# Nanobody mutations against thioredoxin domain-containing protein 9

Target, the thioredoxin domain of *Caenorhabditis elegans* thioredoxin domain-containing protein 9: YEEVADEKEFFEATKKSDKVVCLFYLPGNFRCKIVDKHFEILARKHVGTRFIHVNAEKVHFLTTRLNIRVIPSIAIVVKQQTVDYIRGFDELGGKDEFTTETMENRLARSEV

Starting nanobody, numbered sequentially along the chain: QVQLVESGGGLVQAGGSLRLSCAASESVSSIYTMGWFRQAPGPEREFVATIRWSDGITYYRNSVKGRFTISRDNAKNTVYLQMNNMKPEDTAVYYCAALIQIPGRPDEYKYYWGQGTQVTVSS

A model of the two together, with the target as the first chain:
């Protein structure tokens, strides 16, 4: 589970891996920390999927390009195409307390 | 409805200075960050500088460090960019940008853009 610094590094990661899951985060945001914990686990389990995060404060052009309007958001990129998004926690039960399996099942809709 | 209004763009000679201002419309919703992004002629789009509202932590693009200073006025919901020692490569449309809390949704933030202001540095 790795940090990318900017838009350039984001696109480089999507070129190197057919399956990328990206958290757009804010430092100190509690919900983003919850996602970080789940992604640390899932990155070890799903070795064919590249899990990354990027500081949303620095990538307004990227988020505009990807049609990401809210933070936290998760973009799912398969073969350099953004195929799905998870915006906030509404699809994860709408609460801070969801299991790693709940996240894993949501990501599996895009075979990541 | 949150709106970002930029001012202060224009034409300046190389080595000169400009100061950009951007005010968020009245709303007191918690601002997480405000800052500046630019699009040069052609495809280049660049992060320039941001300031975090709560603690004043700043981020700068390396090429502007030491020349540009971002600051804020919390009472006016306004961010400023002081641009000194400007170079022709700084020529771009400068966009004000913000991440602002969604009303009624703690820990969720929405992106906002201004309309952009042209900055031209002549040699």
């Amino acid at each position: 589970y790795e940090e990318v610094a900017d838009e350039k590094e984001f696109f480089e990661a999507t070129k190197k891996s057919d399956k990328v899951v990206c958290l757009f985060y804010l430092p100190g945001n509690f919900r983003c920390k919850i996602v970080d914990k789940h992604f640390e686990i899932l990155a070890r389990k799903h070795v064919g999927t590249r899990f990354i995060h990027v500081n949303a404060e620095k990538v307004h052009f990227l988020t505009t390009r990807l049609n990401i309007r809210v933070i936290p958001s998760i973009a799912i990129v398969v073969k350099q195409q953004t195929v799905d998004y998870i915006r906030g926690f509404d699809e994860l039960g709408g609460k801070d307390e969801f299991t790693t399996e709940t996240m894993e099942n949501r990501l599996a809709r895009s075979e990541v | 409805q949150v709106q970002l209004v930029e001012s202060g763009g224009g034409l300046v000679q190389a080595g000169g200075s400009l100061r950009l201002s951007c005010a968020a419309s009245e709303s007191v919703s918690s601002i997480y960050t405000m800052g500046w992004f630019r699009q040069a002629p052609g495809p280049e789009r660049e992060f320039v500088a941001t300031i975090r509202w709560s603690d004043g932590i700043t981020y700068y693009r390396n090429s502007v460090k030491g020349r540009f200073t971002i600051s804020r006025d919390n009472a006016k919901n306004t961010v400023y960019l002081q641009m000194n020692n400007m170079k022709p490569e700084d020529t771009a449309v400068y966009y004000c940008a913000a991440l602002i809390q969604i009303p009624g949704r703690p820990d969720e933030y929405k992106y906002y853009w201004g309309q952009g202001t042209q900055v031209t540095v002549s040699s």

Every structure, gain, loss and tie described here was computed rather than measured.

## CDR3 and its neighbouring loops

The first candidate carried Ile102→Met in the binder's CDR3, where isoleucine rested against target Val70. Predicted binding was essentially unchanged, and the starting sequence remained the working design. Methionine found no steady partner, suggesting that the Val70 contact contributed little.

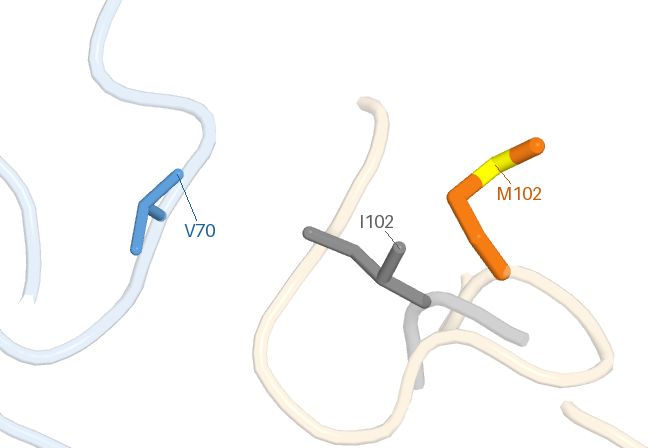
Ile102→Met near target Val70, with the old side chain gray, the new one orange and target residues blue. Here and below, any dashes link polar atoms that lie close in one sampled model; the description keeps to bonds found in a majority of the models.

Tyr109→Ile/Tyr111→Gln replaced two CDR3 aromatics. Tyr109 lay against target Leu26 and paired backbones with Ile71. Tyr111 paired backbones with target Arg69, hydrogen-bonded to the Ala56 backbone and contacted His60, Thr63, Arg69 and Ile71. The consequence was a large predicted loss. No reliable complex emerged, perhaps because the rings had supported the backbone pairing.

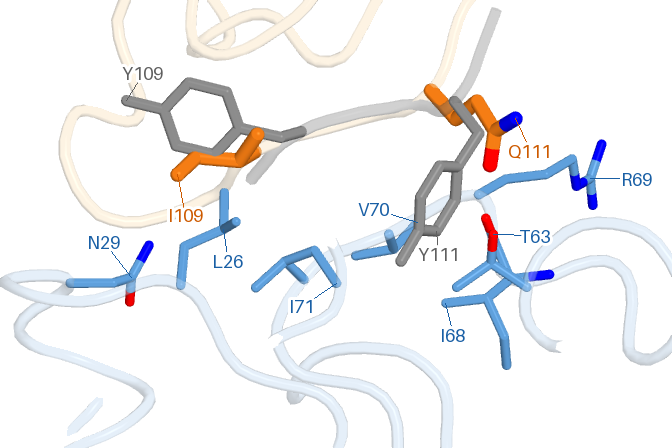
Tyr109→Ile/Tyr111→Gln with target Leu26, Thr63, Arg69 and Ile71.

In Tyr32→Val/Tyr59→Val, the original CDR1 tyrosine touched target Leu26 and Glu57 and hydrogen-bonded to the Pro27 backbone, while the CDR2 tyrosine met Lys58. Relative to the working design, this was a far poorer predicted binder. Its placement was uncertain; valine probably lacked the reach needed at one or both sites.

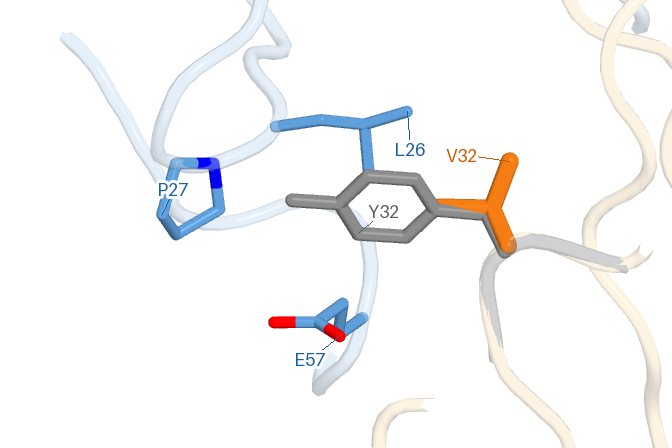
Tyr32→Val, with the variant laid onto the earlier pose, beside target Leu26, Pro27 and Glu57.

Ile102→Phe/Tyr111→Ile altered the residue on target Val70 and the ring between His60 and Ile71. Predicted affinity decreased sharply. The model could not settle on a pose, and the missing ring at 111 was a plausible cause, though Phe102 could have contributed.

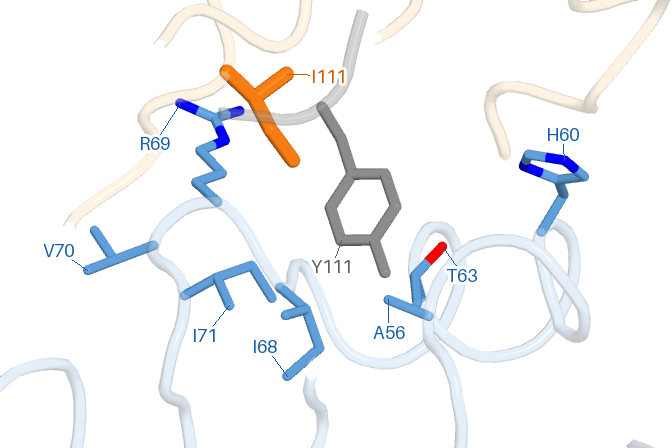
Ile102→Phe/Tyr111→Ile, seen at position 111 with target His60, Arg69 and Ile71.

Val28→Ile/Tyr111→Phe combined a CDR1 position lacking steady contacts with removal of the hydroxyl that reached the target's Ala56 backbone. Predicted affinity was lost. Ile28 made no lasting contact, while Phe111 kept the backbone pairing and met target Ile68, Arg69 and Ile71. Binder Thr33 also released target Glu57. Phenylalanine may have given up a polar contact without adding bulk in return.

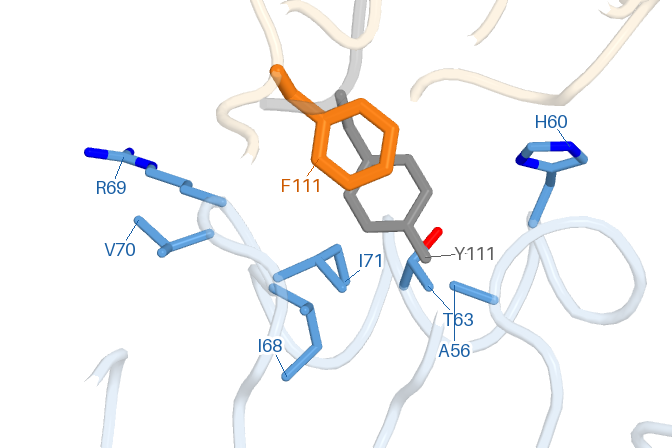
Val28→Ile/Tyr111→Phe, seen at position 111 with target Ala56, Ile68, Arg69 and Ile71.

Leu99→Phe/Tyr111→Phe joined the same hydroxyl removal to a change in the CDR3 leucine touching target Ala56 and His60. The prediction was a setback. Phe99 reached target Leu26, Ala56 and Ile71, but Phe111 only grazed its neighbours and lost the backbone bond to Arg69. The two rings may have competed for space.

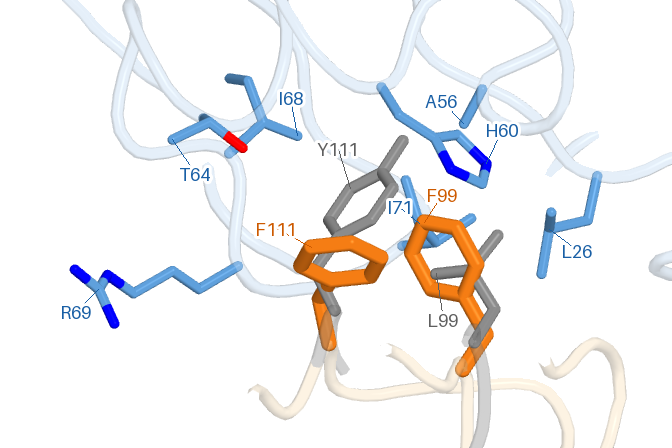
Leu99→Phe/Tyr111→Phe among target Leu26, Ala56, His60, Arg69 and Ile71.

## The target's Leu26–Arg31 stretch and its surroundings

Thr50→Tyr/Asp107→Arg changed a CDR2 residue that brushed target Glu57 and a CDR3 residue that lay against Arg31, its backbone bonded to Asn29. Predicted binding was severely impaired. With no dependable pose, the cause stayed open: arginine could have repelled target Arg31, or tyrosine could have crowded the interface.

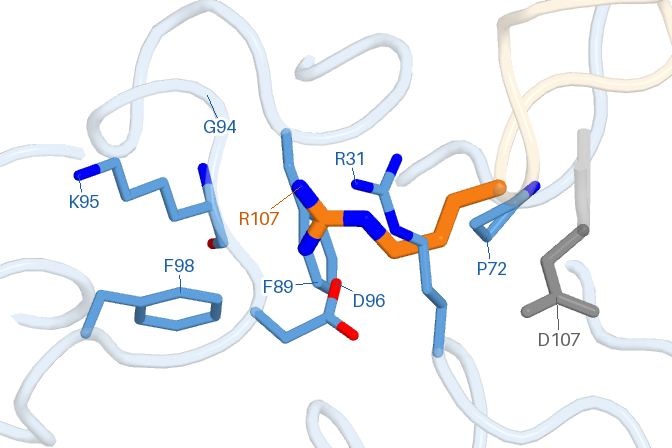
Asp107→Arg, with the variant laid onto the earlier pose, near target Arg31, Pro72 and Phe89.

Tyr109→Val/Tyr112→Trp exchanged the ring on target Leu26 and a CDR3 tyrosine that only skimmed His60. The modelled effect on complex formation was a loss. Val109 retained the Leu26 contact and the Ile71 backbone bond, Trp112 had no steady partner, and binder Tyr32 let go of target Pro27 and Glu57. A smaller hydrophobe may have been only a partial substitute at 109.

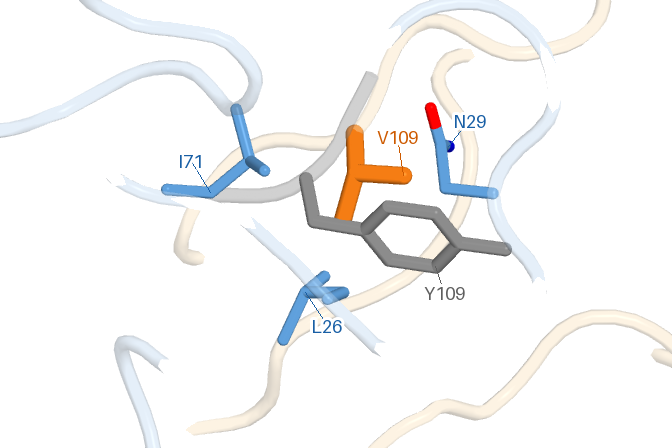
Tyr109→Val/Tyr112→Trp, seen at position 109 with target Leu26, Asn29 and Ile71.

Asp107→Gln/Lys110→Glu changed the aspartate beside target Asn29 and Arg31 and a CDR3 lysine in marginal contact with Arg69. This made a better predicted binder, which became the working design. Gln107 kept the old contacts and added hydrogen bonds to target Asn29 and the Phe30 backbone. Glu110 remained at the fringe of Arg69, now with a complementary charge. Either the neutral polar group or the charge reversal could have helped.

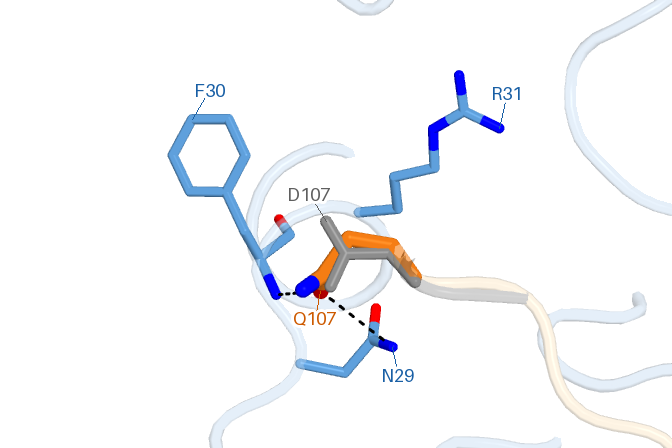
Asp107→Gln/Lys110→Glu, seen at position 107 with target Asn29, Phe30 and Arg31.

Tyr32→Gln/Thr33→Val replaced the CDR1 ring on target Leu26, Pro27 and Glu57, and the threonine hydrogen-bonded to Glu57. Computed affinity fell steeply. No trustworthy pose remained. Both candidates lacking Tyr32 had now behaved this way, hinting that its ring mattered, although neither isolated it.

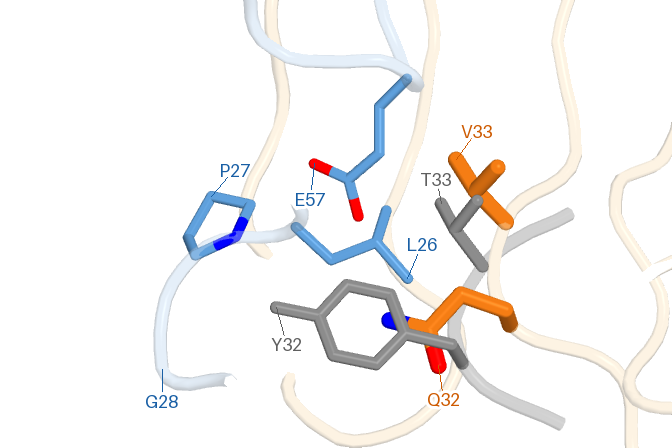
Tyr32→Gln/Thr33→Val beside target Leu26, Pro27 and Glu57.

Before Tyr59→Arg/Glu108→Phe, the tyrosine hydrogen-bonded to target Asn55 and leaned on Lys58, and the CDR3 glutamate formed a salt bridge with Arg31. The mutations cost predicted affinity. Phe108 contacted target Arg31, Pro72 and Gly88, while Arg59 brought positive charge close to Lys58. The added nonpolar contact apparently could not offset the poorer electrostatics.

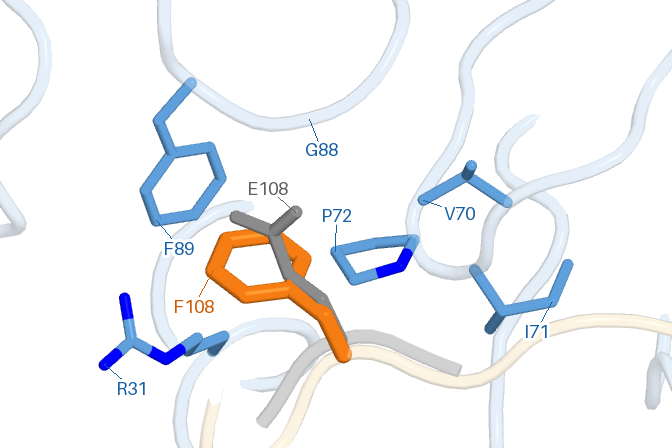
Tyr59→Arg/Glu108→Phe, seen at position 108 with target Arg31, Pro72 and Gly88.

Ala97→Ser/Tyr109→Ser put small polar residues in place of CDR3 side chains touching target His60 and Leu26, respectively. The prediction was a major setback. Both contacts disappeared, although Ser109 still paired backbones with target Ile71. That bond evidently could not carry the site without nonpolar contact around it.

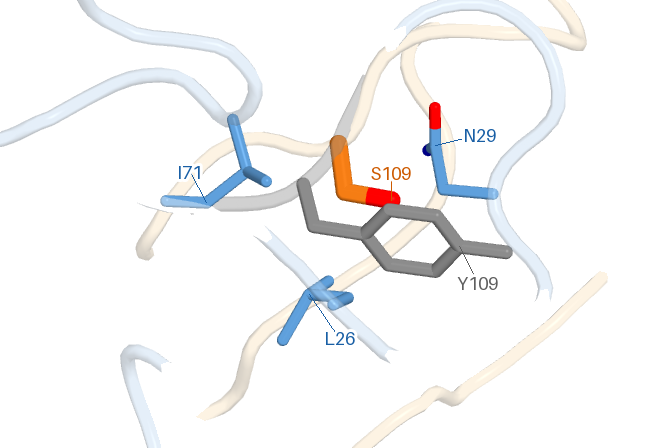
Ala97→Ser/Tyr109→Ser, seen at position 109 with target Leu26, Asn29 and Ile71.

Tyr59→Gln/Glu108→Val again replaced the partners of target Asn55, Lys58 and Arg31. The candidate was impaired in predicted binding. Gln59 made only glancing contacts, and Val108 touched Arg31 without a salt bridge. Since no like charge was introduced this time, the tyrosine, the glutamate or both probably had value of their own.

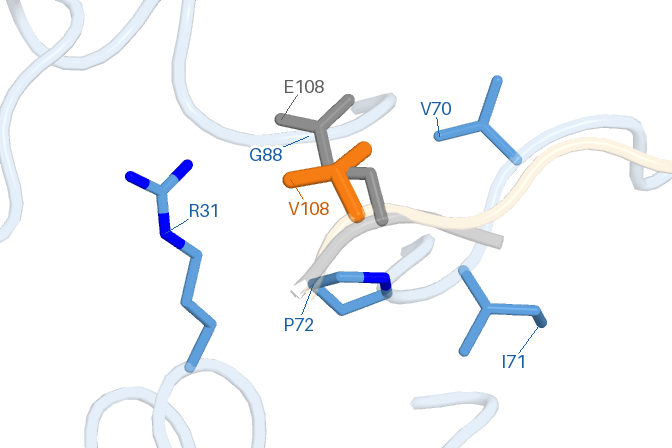
Tyr59→Gln/Glu108→Val, seen at position 108 with target Arg31, Pro72 and Gly88.

## The surface around target His60 and Ile71

Tyr111→Trp enlarged the ring that contacted target His60, Thr63, Ile68, Arg69 and Ile71 and hydrogen-bonded to the Ala56 backbone. The result was a predicted gain, and this became the working design. Trp111 kept His60, Arg69 and the backbone pairing, but lost the Ala56 bond. Binder Phe47, Tyr59 and Leu99 picked up target His60, Glu57 and Leu26, respectively, while Thr33 lost its bond to Glu57. The contacts did not clearly explain the gain; the broader ring may have fitted well enough to make the hydroxyl dispensable.

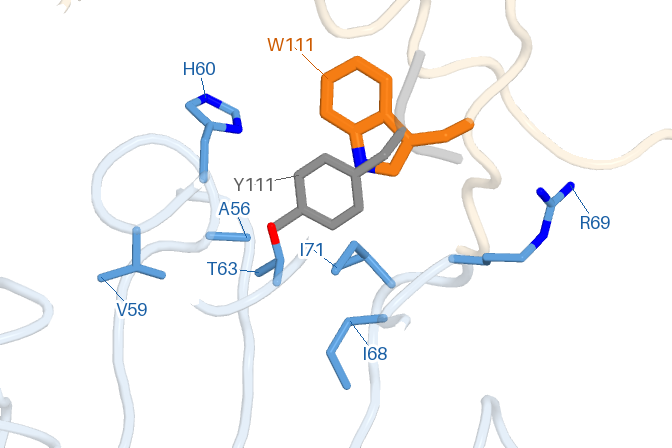
Tyr111→Trp among target Ala56, His60, Arg69 and Ile71.

Leu99→Phe/Arg105→Lys changed the leucine now lying against target Leu26 and Ile71 and the CDR3 arginine salt-bridged to Asp90. It made a much poorer predicted binder. The pose shifted, Phe99 met target Leu26 and Ala56, and Lys105 found no steady partner. Positive charge alone may not have replaced arginine's reach and geometry, though the bulkier Phe99 could also have displaced the loop.

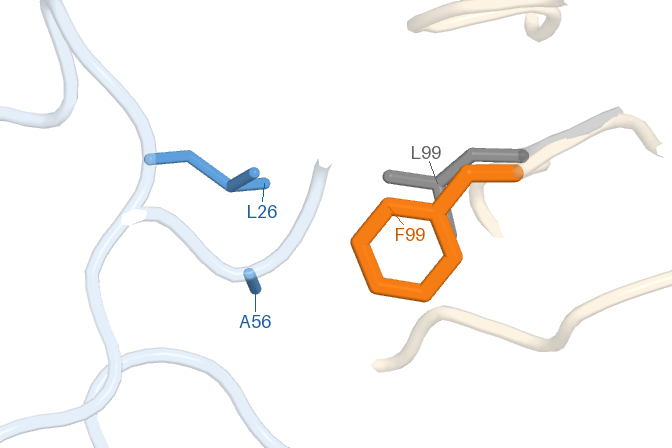
Leu99→Phe, with the old binder laid onto the new pose, beside target Leu26 and Ala56.

Leu99→Met/Arg105→Asn revisited those contacts with target Leu26, Ile71 and Asp90. Expected affinity again decreased greatly. Met99 held only Leu26, and Asn105 made no stable contact. The missing Asp90 salt bridge was common to both candidates and a likely cause, but Leu99 had changed in both too.

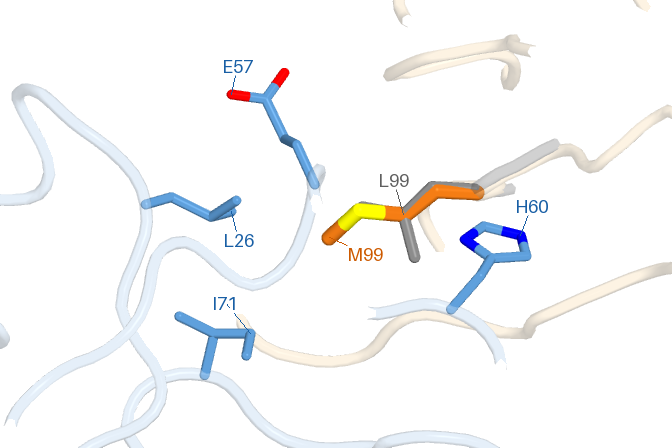
Leu99→Met, with the old binder laid onto the new pose, near target Leu26, His60 and Ile71.

Tyr109→Ser, this time alone, removed the ring on target Leu26 next to the Ile71 backbone pairing. Much predicted affinity was lost. The binder could no longer be placed reliably, so this mutation was sufficient to disrupt the model, probably by leaving Leu26 uncovered.

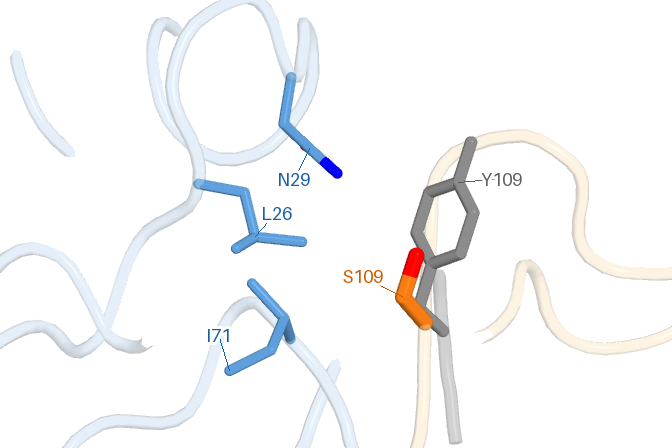
Tyr109→Ser beside target Leu26, Asn29 and Ile71.

Tyr109→Ala trimmed the same partner of target Leu26 to a methyl group. It amounted to a severe predicted setback. Again no credible pose formed. Small residues fared badly whether polar or not, suggesting that this site needed hydrophobic bulk.

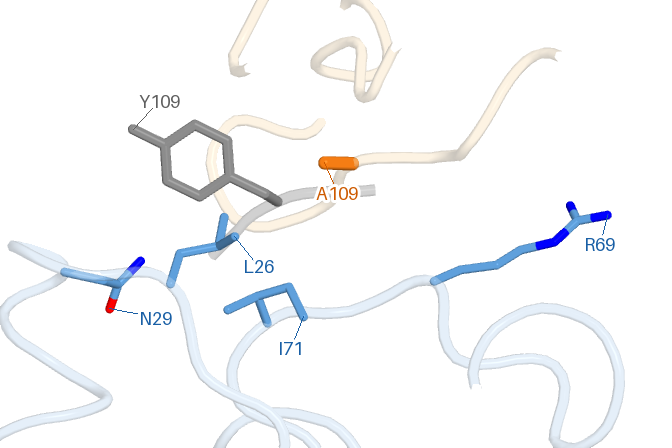
Tyr109→Ala beside target Leu26, Asn29, Arg69 and Ile71.

## CDR1 and the contact with target Asn29

Ser29→Pro/Gln107→Ser changed a CDR1 serine with no steady contacts and the glutamine that hydrogen-bonded to target Asn29 and the Phe30 backbone while touching Phe30 and Arg31. Predicted binding improved, and the candidate became the working design. Pro29 made no lasting contact. Ser107 kept the backbone bond to Asn29 and the Arg31 contact, so glutamine's extra bonds were not essential. Binder Pro106 gained a backbone hydrogen bond to target Arg31, and Glu108 settled against that arginine. Serine may have let the loop sit closer, or proline may have stiffened CDR1.

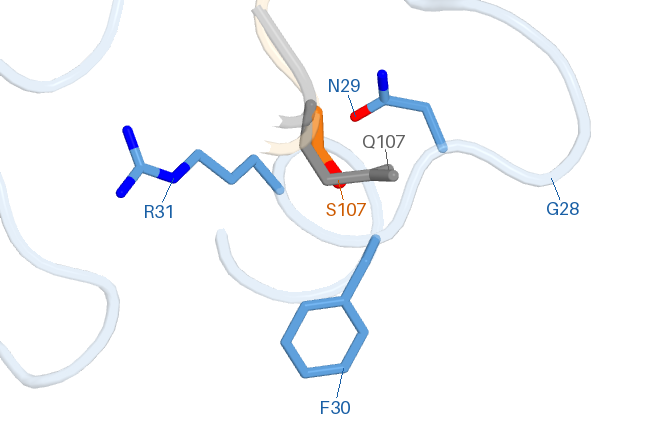
Ser29→Pro/Gln107→Ser, seen at position 107 with target Asn29, Phe30 and Arg31.

## The whole interface

That candidate was the best overall. It differed from the start by Ser29→Pro/Asp107→Ser/Lys110→Glu/Tyr111→Trp and had a confidently modelled interface, with far better predicted binding.

Final nanobody: QVQLVESGGGLVQAGGSLRLSCAASESVPSIYTMGWFRQAPGPEREFVATIRWSDGITYYRNSVKGRFTISRDNAKNTVYLQMNNMKPEDTAVYYCAALIQIPGRPSEYEWYWGQGTQVTVSS

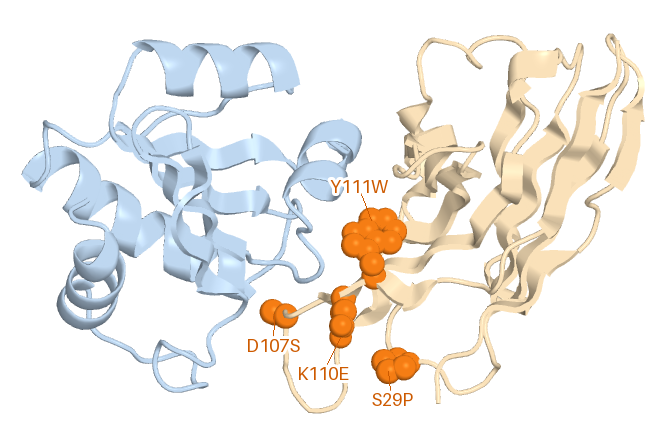
The final complex, with the target pale blue, the binder pale orange and side chains that differ from the start as orange spheres.

The predictions favored a CDR3 that paired backbones with target Ile71 and Arg69 through large aromatics: tyrosine at binder position 109, covering target Leu26, and tryptophan at 111, against His60 and Arg69. These were the positions supported by single mutations. Binder Tyr32 and Leu99 also covered target Leu26, while framework Phe37 and Phe47 flanked His60.

Around this core, with less certainty because mutations came in pairs, the predictions favored complementary charges: binder Arg105 against target Asp90, and Glu108 against Arg31. Binder Arg52, never varied, bridged to target Glu57. They also favored tyrosine at 59 beside target Lys58 and a neutral polar residue at 107. Glu110, which ended up against target Val70, and Pro29 each accompanied gains without being isolated.

The predictions disfavored small residues at 109, anything tried that was smaller than tyrosine at 111, and pairs that removed Tyr32 or the salt bridges at 105 and 108. Candidates placing positive charge beside target Arg31 or Lys58 also fared worse.